Reading an antibody interface on LYR motif-containing protein 2

A methionine near the end of this flowering-plant target, LYR motif-containing protein 2, sits where the heavy-chain loops of our starting antibody Fv converge. Every structure and binding effect here comes from computation, with nothing measured in a lab.

Target: MVNALDLQSFILRARVLKLYRQALKIAHRAPPQARGELKQSIRQEMEKNSECKDKQKIRYLISEGLERIKQLDEMLDMQGH

Starting Fv: VH: DVQLQESGPSLVKPSQTLSLTCSVTGDSVSRGSWSWIRKFPGNRLEYMGYVMVFNFKYYNPSLKSRISITRDTSKNQYYLDLNSVTTEDTATYYCANYALEYWGQGTLVTVSA VL: DIVLTQSPATLSVTPGNSVSLSCRASQSVGGYLHWYQQKSHESPRLLIKAASTLLSGIPSRFSGSGSGTDFTLSINSVETEDFGMYFCQQTYGFNLTFGGGTKLEIK

Predicted starting complex, target first:
Amino acid sequence: MVNALDLQSFILRARVLKLYRQALKIAHRAPPQARGELKQSIRQEMEKNSECKDKQKIRYLISEGLERIKQLDEMLDMQGH
Amino acid sequence: DVQLQESGPSLVKPSQTLSLTCSVTGDSVSRGSWSWIRKFPGNRLEYMGYVMVFNFKYYNPSLKSRISITRDTSKNQYYLDLNSVTTEDTATYYCANYALEYWGQGTLVTVSA
Amino acid sequence: DIVLTQSPATLSVTPGNSVSLSCRASQSVGGYLHWYQQKSHESPRLLIKAASTLLSGIPSRFSGSGSGTDFTLSINSVETEDFGMYFCQQTYGFNLTFGGGTKLEIK
Repeated sequence: MVNALDLQSFILRARVLKLYRQALKIAHRAPPQARGELKQSIRQEMEKNSECKDKQKIRYLISEGLERIKQLDEMLDMQGH
Repeated sequence: DVQLQESGPSLVKPSQTLSLTCSVTGDSVSRGSWSWIRKFPGNRLEYMGYVMVFNFKYYNPSLKSRISITRDTSKNQYYLDLNSVTTEDTATYYCANYALEYWGQGTLVTVSA
Repeated sequence: DIVLTQSPATLSVTPGNSVSLSCRASQSVGGYLHWYQQKSHESPRLLIKAASTLLSGIPSRFSGSGSGTDFTLSINSVETEDFGMYFCQQTYGFNLTFGGGTKLEIK
């Protein structure tokens, strides 16, 4: 039987990966000249954090990820993209 | 209330690296996007570059081989490094958020032998 | 790069009169054109974003208009605190650029 702590960590990690996929979807709106580099920067951060099992670190990544996604969306809106 | 403050040397010799610090209060450097702008003698403004969320960086192509913008979230600061300066780099340097709504007070840097 | 050309370079005006400042882009920037004021010994201040949206705290005598390549900043009944430099800036292009500025000075 998977204990509640192990299941919670799995669910939290899945949420982090979903946030990074959302950030990549938003980054596709960037101008072609910058799109590749922006997506690569997001992927590098995702890879850096992909095997994190520290529950407090994972909660931090979710909180910061939501705010960073909001900022990315707002910046691209300002550029008309 | 977001505040930005530039710090660094006021005089740099040609061929050296110009290094400036922007101290940010009222917001987290890690969650925002942050810029450097300079004003030359004669009132011409130049957008130098920014660092944004996910550590994406934009540099003005005229500076791309010489400029680096980095940040340190533990100190809530971000930095400008401009390599191989000449007298043409004499300017007032400003830090600002990406949207240019909040500006530091500016710091004059003179490049002179 | 998108070149922004501001005219006139210098505009002399008696307080109480109205003025218009021009910014022309070398190619369309849509509505992604912004106006800044810089007074002597101060940092630039954002006045108008996205061609016509006045920022909170900016007096209503300031207004902006235009789209595409031709943009105007208007000041109705200029006051003594309005003298200084005015810059346009575009965020549409990949390379962010400023105009050369217009100096507003007392006649």

That methionine is M75, part of a largely helical site. Target residues carry no prefix, while H: and L: mark the antibody's heavy and light chains, each numbered sequentially. Every mutant is built on, and compared with, the baseline: the best design so far.

1. What does H:R31K/H:S33L/L:T91V do? H:R31 forms a salt bridge with E64, H:S33 touches M75, and L:T91 hydrogen-bonds to the M78 backbone. Prediction: the mutant ranks about level, and the baseline stays. Leucine keeps the M75 contact, but the salt bridge and hydrogen bond disappear. New contacts from H:F56 to S41 and L:F94 to L76 may compensate.

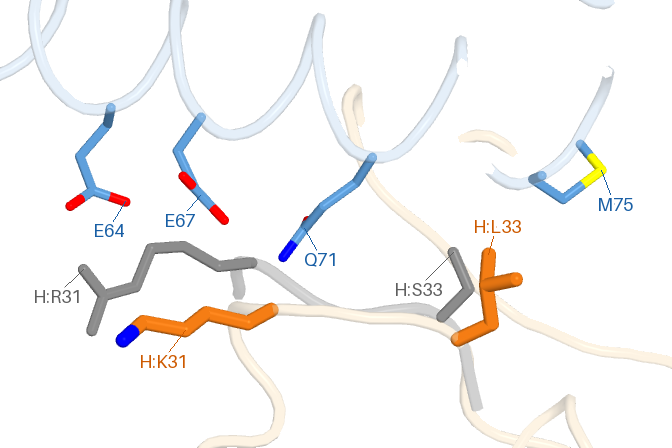
H:R31K and H:S33L near E64, E67, Q71 and M75, with old side chains gray, new ones orange and target residues blue. The close-ups each come from a single predicted structure, whose polar contacts are dashed; only those that persist from model to model count as bonds in the text.

2. How does H:G32N/L:T91V/L:N95Q fare? Of these, only L:T91 has a steady contact, with M78. Prediction: it ranks higher and becomes the baseline. H:N32 grazes Q71, L:Q95 has no steady partner, and the backbones of L:V91 and L:G93 bond to Q79. H:S30 and H:R31 gain hydrogen bonds to E64 and S63, so the benefit may come from better-seated loops.

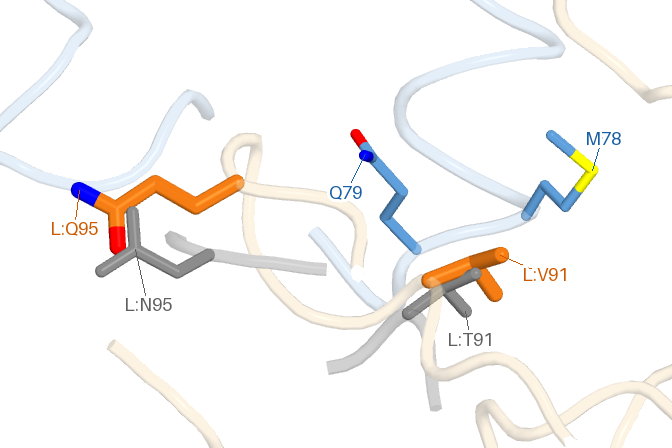
L:T91V and L:N95Q with M78 and Q79.

3. What about H:N32L/H:F54W/L:V91H? H:N32 brushes Q71, H:F54 nestles among Y20, A23, I42, R68 and L72, and L:V91 bonds to Q79. Prediction: binding is far worse, and no reliable complex emerges. Tryptophan may overfill the largely hydrophobic pocket, though either other replacement could be responsible.

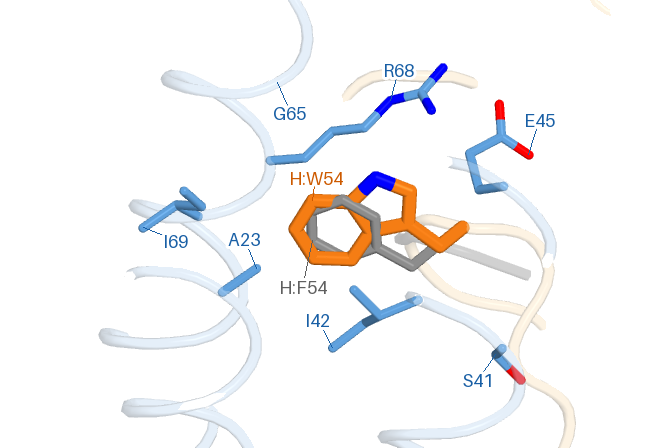
H:F54W among A23, S41, I42, E45, G65, R68 and I69.

4. Where does H:M52A/H:Y98F/L:V91T land? H:M52 touches M75, H:Y98 lies against M75 and M78 while hydrogen-bonding to Q79, and L:V91 also bonds to Q79. Prediction: it ranks higher, and all three replacements carry forward. Alanine still reaches M75, and phenylalanine covers M75, M78 and Q79. The restored threonine bonds to both M78 and Q79. A nonpolar ring plausibly suits the methionines, though no replacement is tested alone.

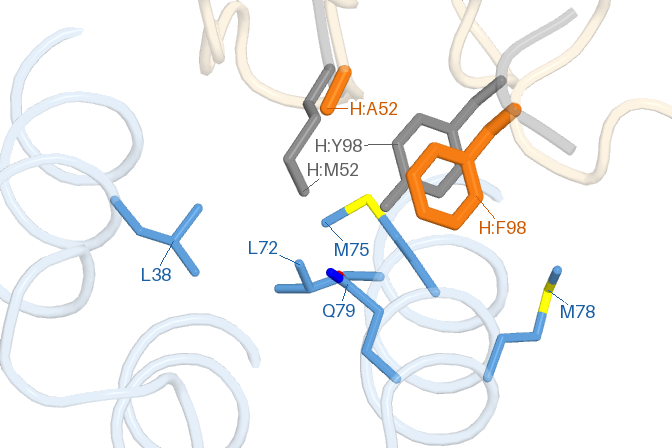
H:Y98F and H:M52A with L38, L72, M75, M78 and Q79.

5. What follows from H:N32G/H:F98Y/L:G93N? H:N32 now hydrogen-bonds to Q71, H:F98 covers the methionines, and L:G93 skims Q79. Prediction: the mutant binds worse. Tyrosine regains its Q79 bond, and L:N93 reaches P31 and bonds to H81. Losing the Q71 bond and the one from L:T91 to Q79 may outweigh those gains.

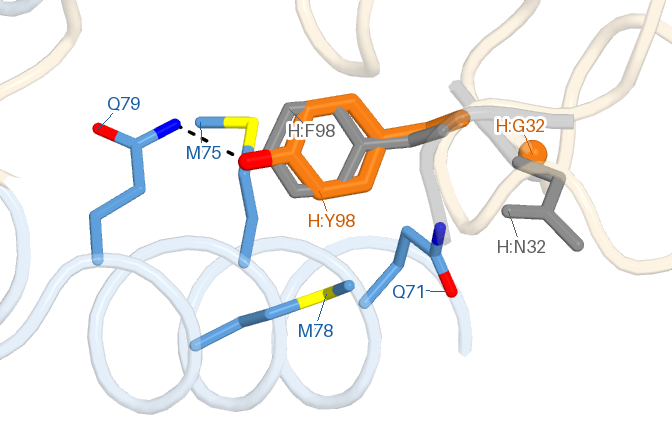
H:F98Y and H:N32G near Q71, M75, M78 and Q79.

6. How does H:F56M/L:T91N/L:G93S compare? H:F56 rests against E37 and L38, L:T91 bonds to M78 and Q79, and L:G93 lightly contacts Q79. Prediction: it ranks far lower. Methionine trades E37 for M75, asparagine loses the M78 bond, and serine adds no contact. Valine also lacked that bond without such a drop, so losing the aromatic ring may matter.

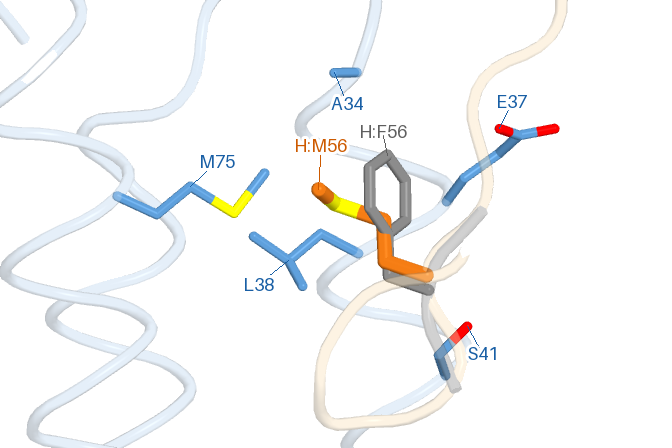
H:F56M beside A34, E37, L38, S41 and M75.

7. What happens with H:Y50V/H:V53Y/H:N55Y? H:Y50 touches M75, H:V53 sits against R68, Q71 and L72, and H:N55 grazes S41. Prediction: far worse binding, with no dependable placement of the antibody. Removing a ring from M75 while adding two elsewhere may spoil this loop's fit.

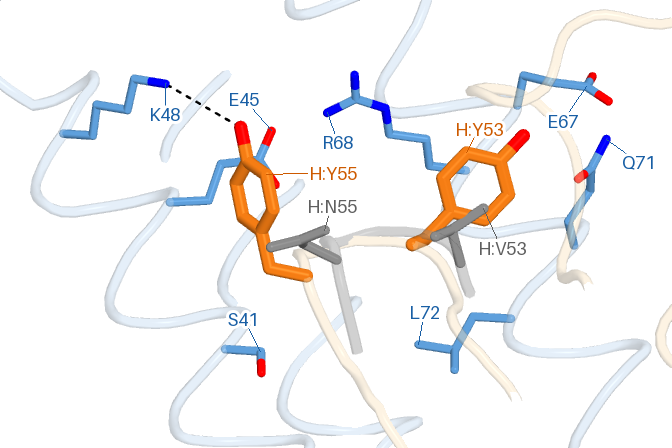
H:V53Y and H:N55Y with S41, E45, K48, E67, R68, Q71 and L72.

8. What is the effect of H:R31K/H:N55G/L:G93Q? H:R31 pairs with E64 and touches E67, while H:N55 and L:G93 brush S41 and Q79. Prediction: the mutant ranks lower. Glycine stays peripheral and L:Q93 gains a backbone bond to Q79, but lysine forms no salt bridge. Bonds from H:S30 to R68 and H:N32 to Q71 also vanish, suggesting a looser heavy-chain loop.

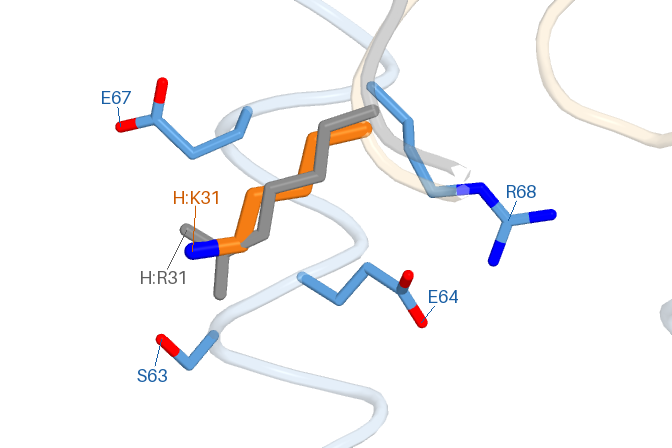
H:R31K near S63, E64, E67 and R68.

9. What do the aromatics of H:R31Y/L:G93Y/L:F94W bring? H:R31 holds the E64 salt bridge, L:G93 skims Q79, and L:F94 touches A34. Prediction: this one binds far worse. H:Y31 hydrogen-bonds to E64 but lacks the charge, L:Y93 hardly engages, and tryptophan shifts to P31. The neighboring R68 and Q71 bonds are again lost, which may contribute.

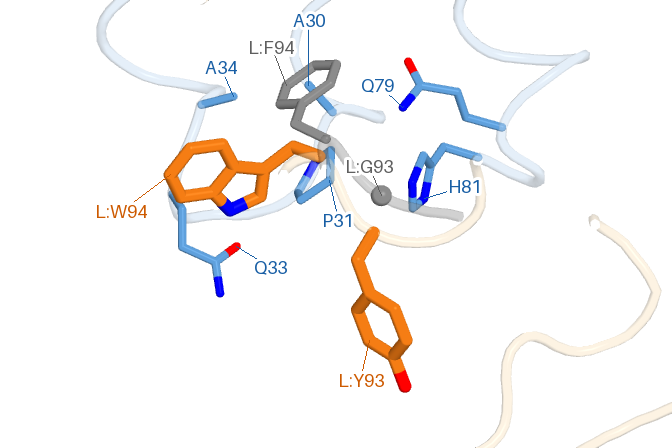
L:F94W and L:G93Y with A30, P31, Q33, A34, Q79 and H81.

10. How does H:V53P/L:G93N/L:F94W rank? H:V53 contacts R68, Q71 and L72, L:G93 grazes Q79, and L:F94 meets A34. Prediction: lower than the baseline. Asparagine bonds to Q79 and H81, and tryptophan spreads across a broad patch including P31, M75 and L76. Proline keeps only R68, however, and L:T91 loses its Q79 bond, perhaps costing more than is gained.

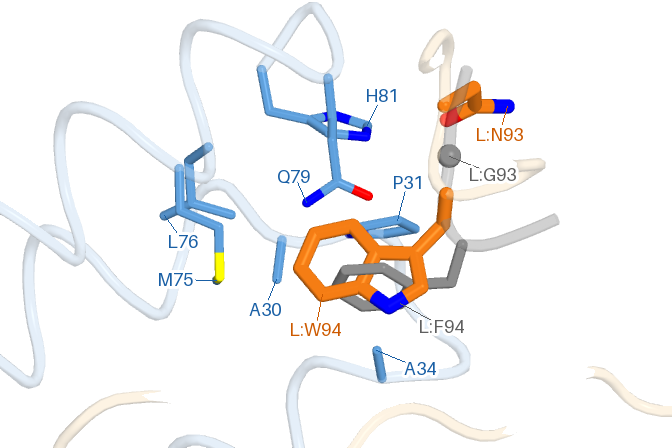
L:F94W and L:G93N among A30, P31, A34, M75, L76, Q79 and H81.

11. What comes of H:V53W/L:Y32I/L:T91R? H:V53 lies on the helix around Q71, L:Y32 covers M78 through G80, and L:T91 bonds to M78 and Q79. Prediction: it ranks far lower, and its docking is uncertain. Two large side chains replace small ones at close contacts, so crowding is one possible cause.

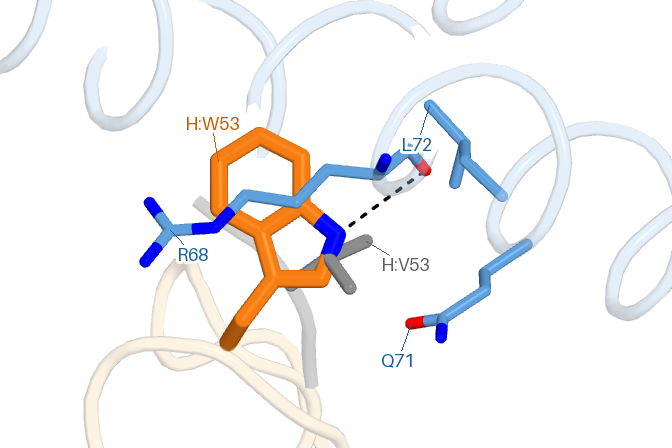
H:V53W against R68, Q71 and L72.

12. And H:S33M/H:V53I/L:G93Q? H:S33 brushes Q71 and M75, H:V53 contacts R68, Q71 and L72, and L:G93 skims Q79. Prediction: binding is far worse, without a trustworthy structure to explain why. Even isoleucine accompanies a decline at H:53, but the other replacements prevent assigning blame.

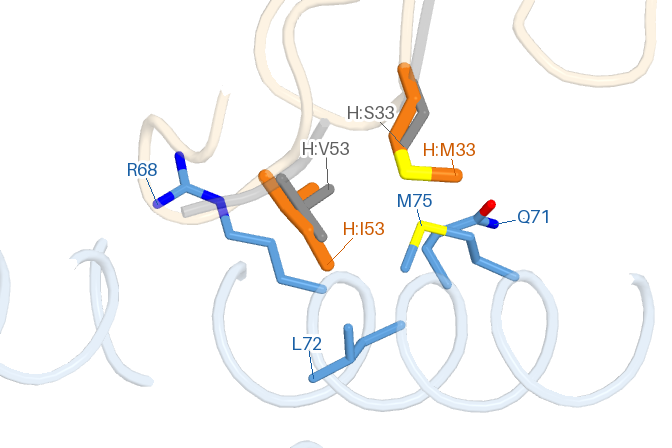
H:V53I and H:S33M with R68, Q71, L72 and M75.

13. What does H:S33R/H:F98M/L:Y32H change? H:S33 lightly meets Q71 and M75, H:F98 covers M75, M78 and Q79, and L:Y32 spans M78 through G80. Prediction: the mutant ranks far lower. Arginine reaches M75 and histidine bonds to the M78 backbone, but H:M98 only grazes M78. A flexible chain probably covers this hydrophobic patch less well than a ring.

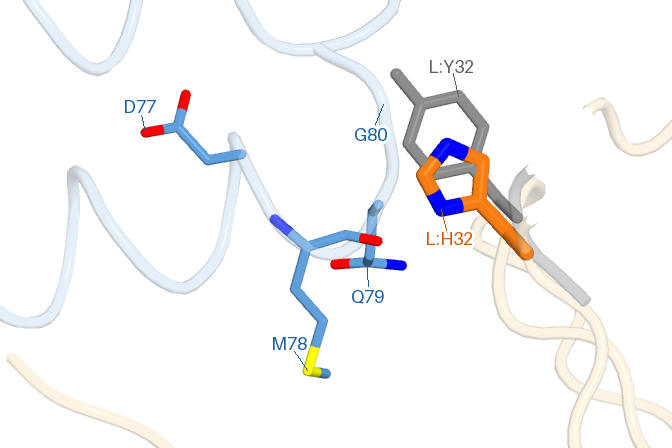
L:Y32H beside D77, M78, Q79 and G80.

14. How about H:S33N/L:G31S/L:G93N? H:S33 grazes Q71 and M75, L:G31 has no steady partner, and L:G93 brushes Q79. Prediction: it binds better and takes over as the baseline. H:N33 bonds to the Q71 backbone as H:N32 loses its own bond, and L:S31 stays uninvolved. L:N93 makes a backbone-to-backbone bond with Q79 and also bonds to H81, while H:Y50 gains a Q79 bond. This polar network likely helps, though L:N93 also appeared in two lower-ranking mutants.

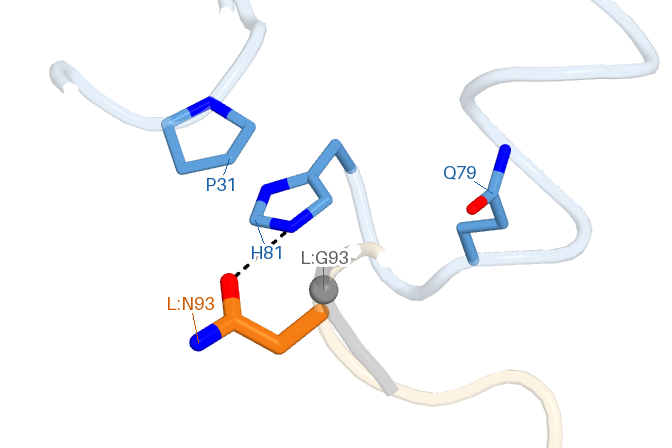
L:G93N with P31, Q79 and H81.

15. Where does H:R31K/H:N33S/L:N93Q fall? H:R31 pairs with E64, H:N33 bonds to Q71, and L:N93 bonds to Q79 and H81. Prediction: it ranks far lower. Lysine keeps the salt bridge this time, and glutamine keeps a backbone bond to Q79. The likelier costs are the lost bonds to Q71 and H81, and from H:Y50 to Q79.

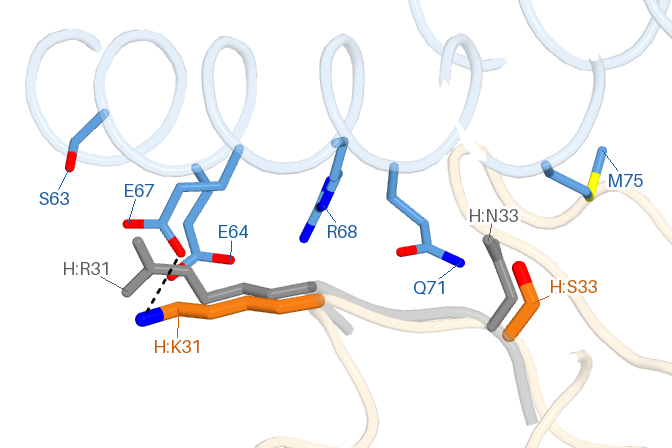
H:R31K and H:N33S near S63, E64, E67, R68, Q71 and M75.

16. What results from H:R31K/H:N33F/L:Y32H? H:R31 engages E64 and E67, H:N33 bonds to Q71, and L:Y32 touches M78 and G80. Prediction: far worse binding, with no convincing bound arrangement. Phenylalanine cannot supply asparagine's side-chain hydrogen bond, though its share of the decline is unknown.

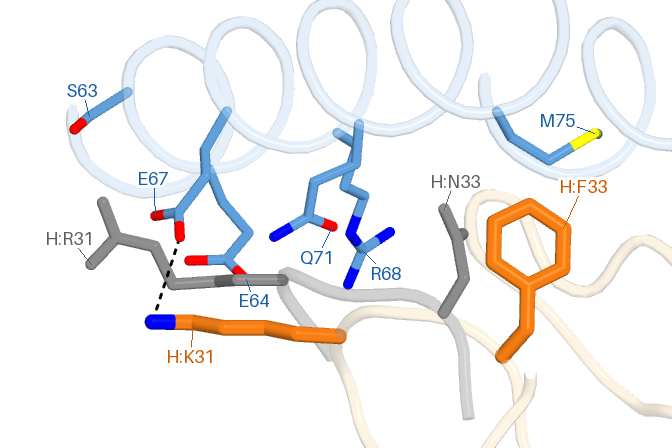
H:R31K and H:N33F with S63, E64, E67, R68, Q71 and M75.

17. How does H:S30E/H:A52I/L:N93D perform? H:S30 bonds to E64 and R68, H:A52 skims M75, and L:N93 bonds to Q79 and H81. Prediction: the mutant ranks far lower. Glutamate forms a salt bridge with R68 but loses the E64 bond, and aspartate loses H81. Isoleucine meets M75 while H:Y50 loses both M75 and Q79, suggesting that added bulk displaces the tyrosine.

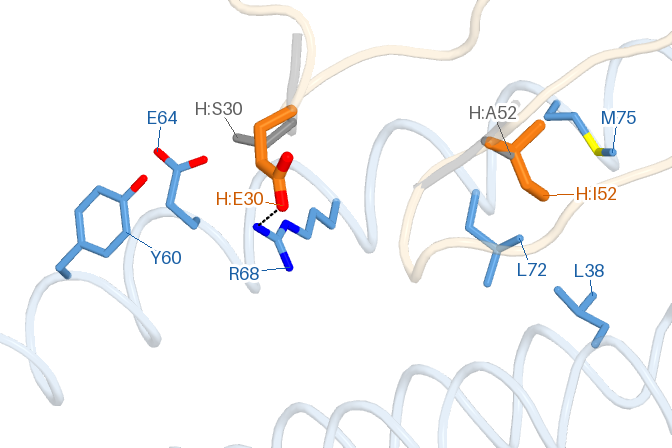
H:S30E and H:A52I among L38, Y60, E64, R68, L72 and M75.

The best design overall is mutant 14, which ranks far higher than the start and has a confidently predicted interface. It carries H:G32N/H:S33N/H:M52A/H:Y98F/L:G31S/L:G93N/L:N95Q.

Final Fv: VH: DVQLQESGPSLVKPSQTLSLTCSVTGDSVSRNNWSWIRKFPGNRLEYMGYVAVFNFKYYNPSLKSRISITRDTSKNQYYLDLNSVTTEDTATYYCANFALEYWGQGTLVTVSA VL: DIVLTQSPATLSVTPGNSVSLSCRASQSVGSYLHWYQQKSHESPRLLIKAASTLLSGIPSRFSGSGSGTDFTLSINSVETEDFGMYFCQQTYNFQLTFGGGTKLEIK

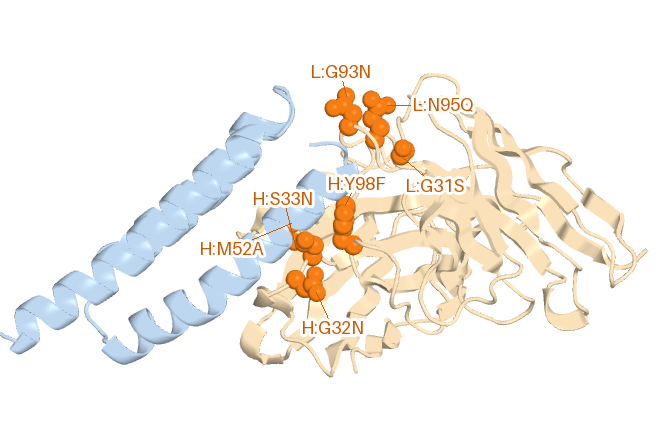
The final complex, with the target pale blue, the binder pale orange and side chains that differ from the start as orange spheres.

So what does this target want? Since replacements always came in groups, these are inferences. The predictions favor aromatic rings on its hydrophobic surfaces: H:Y50 and H:F98 at M75, H:F54 in the pocket by Y20 and I42, H:F56 at L38, L:Y32 at M78, and L:F94 near A34 and L76. Between them, they favor compact side chains, with alanine at H:52 and valine at H:53.

On the polar side, they favor H:S30 and positively charged H:R31 facing E64, and asparagines at H:32 and H:33 by Q71. Threonine at L:91 bonds to the M78 backbone, and asparagine at L:93 engages Q79 and H81.

The predictions discourage swapping those rings for flexible or branched chains, adding bulk at H:53 or L:91, and giving up the hydrogen bonds around Q71 and Q79 for extra contact elsewhere.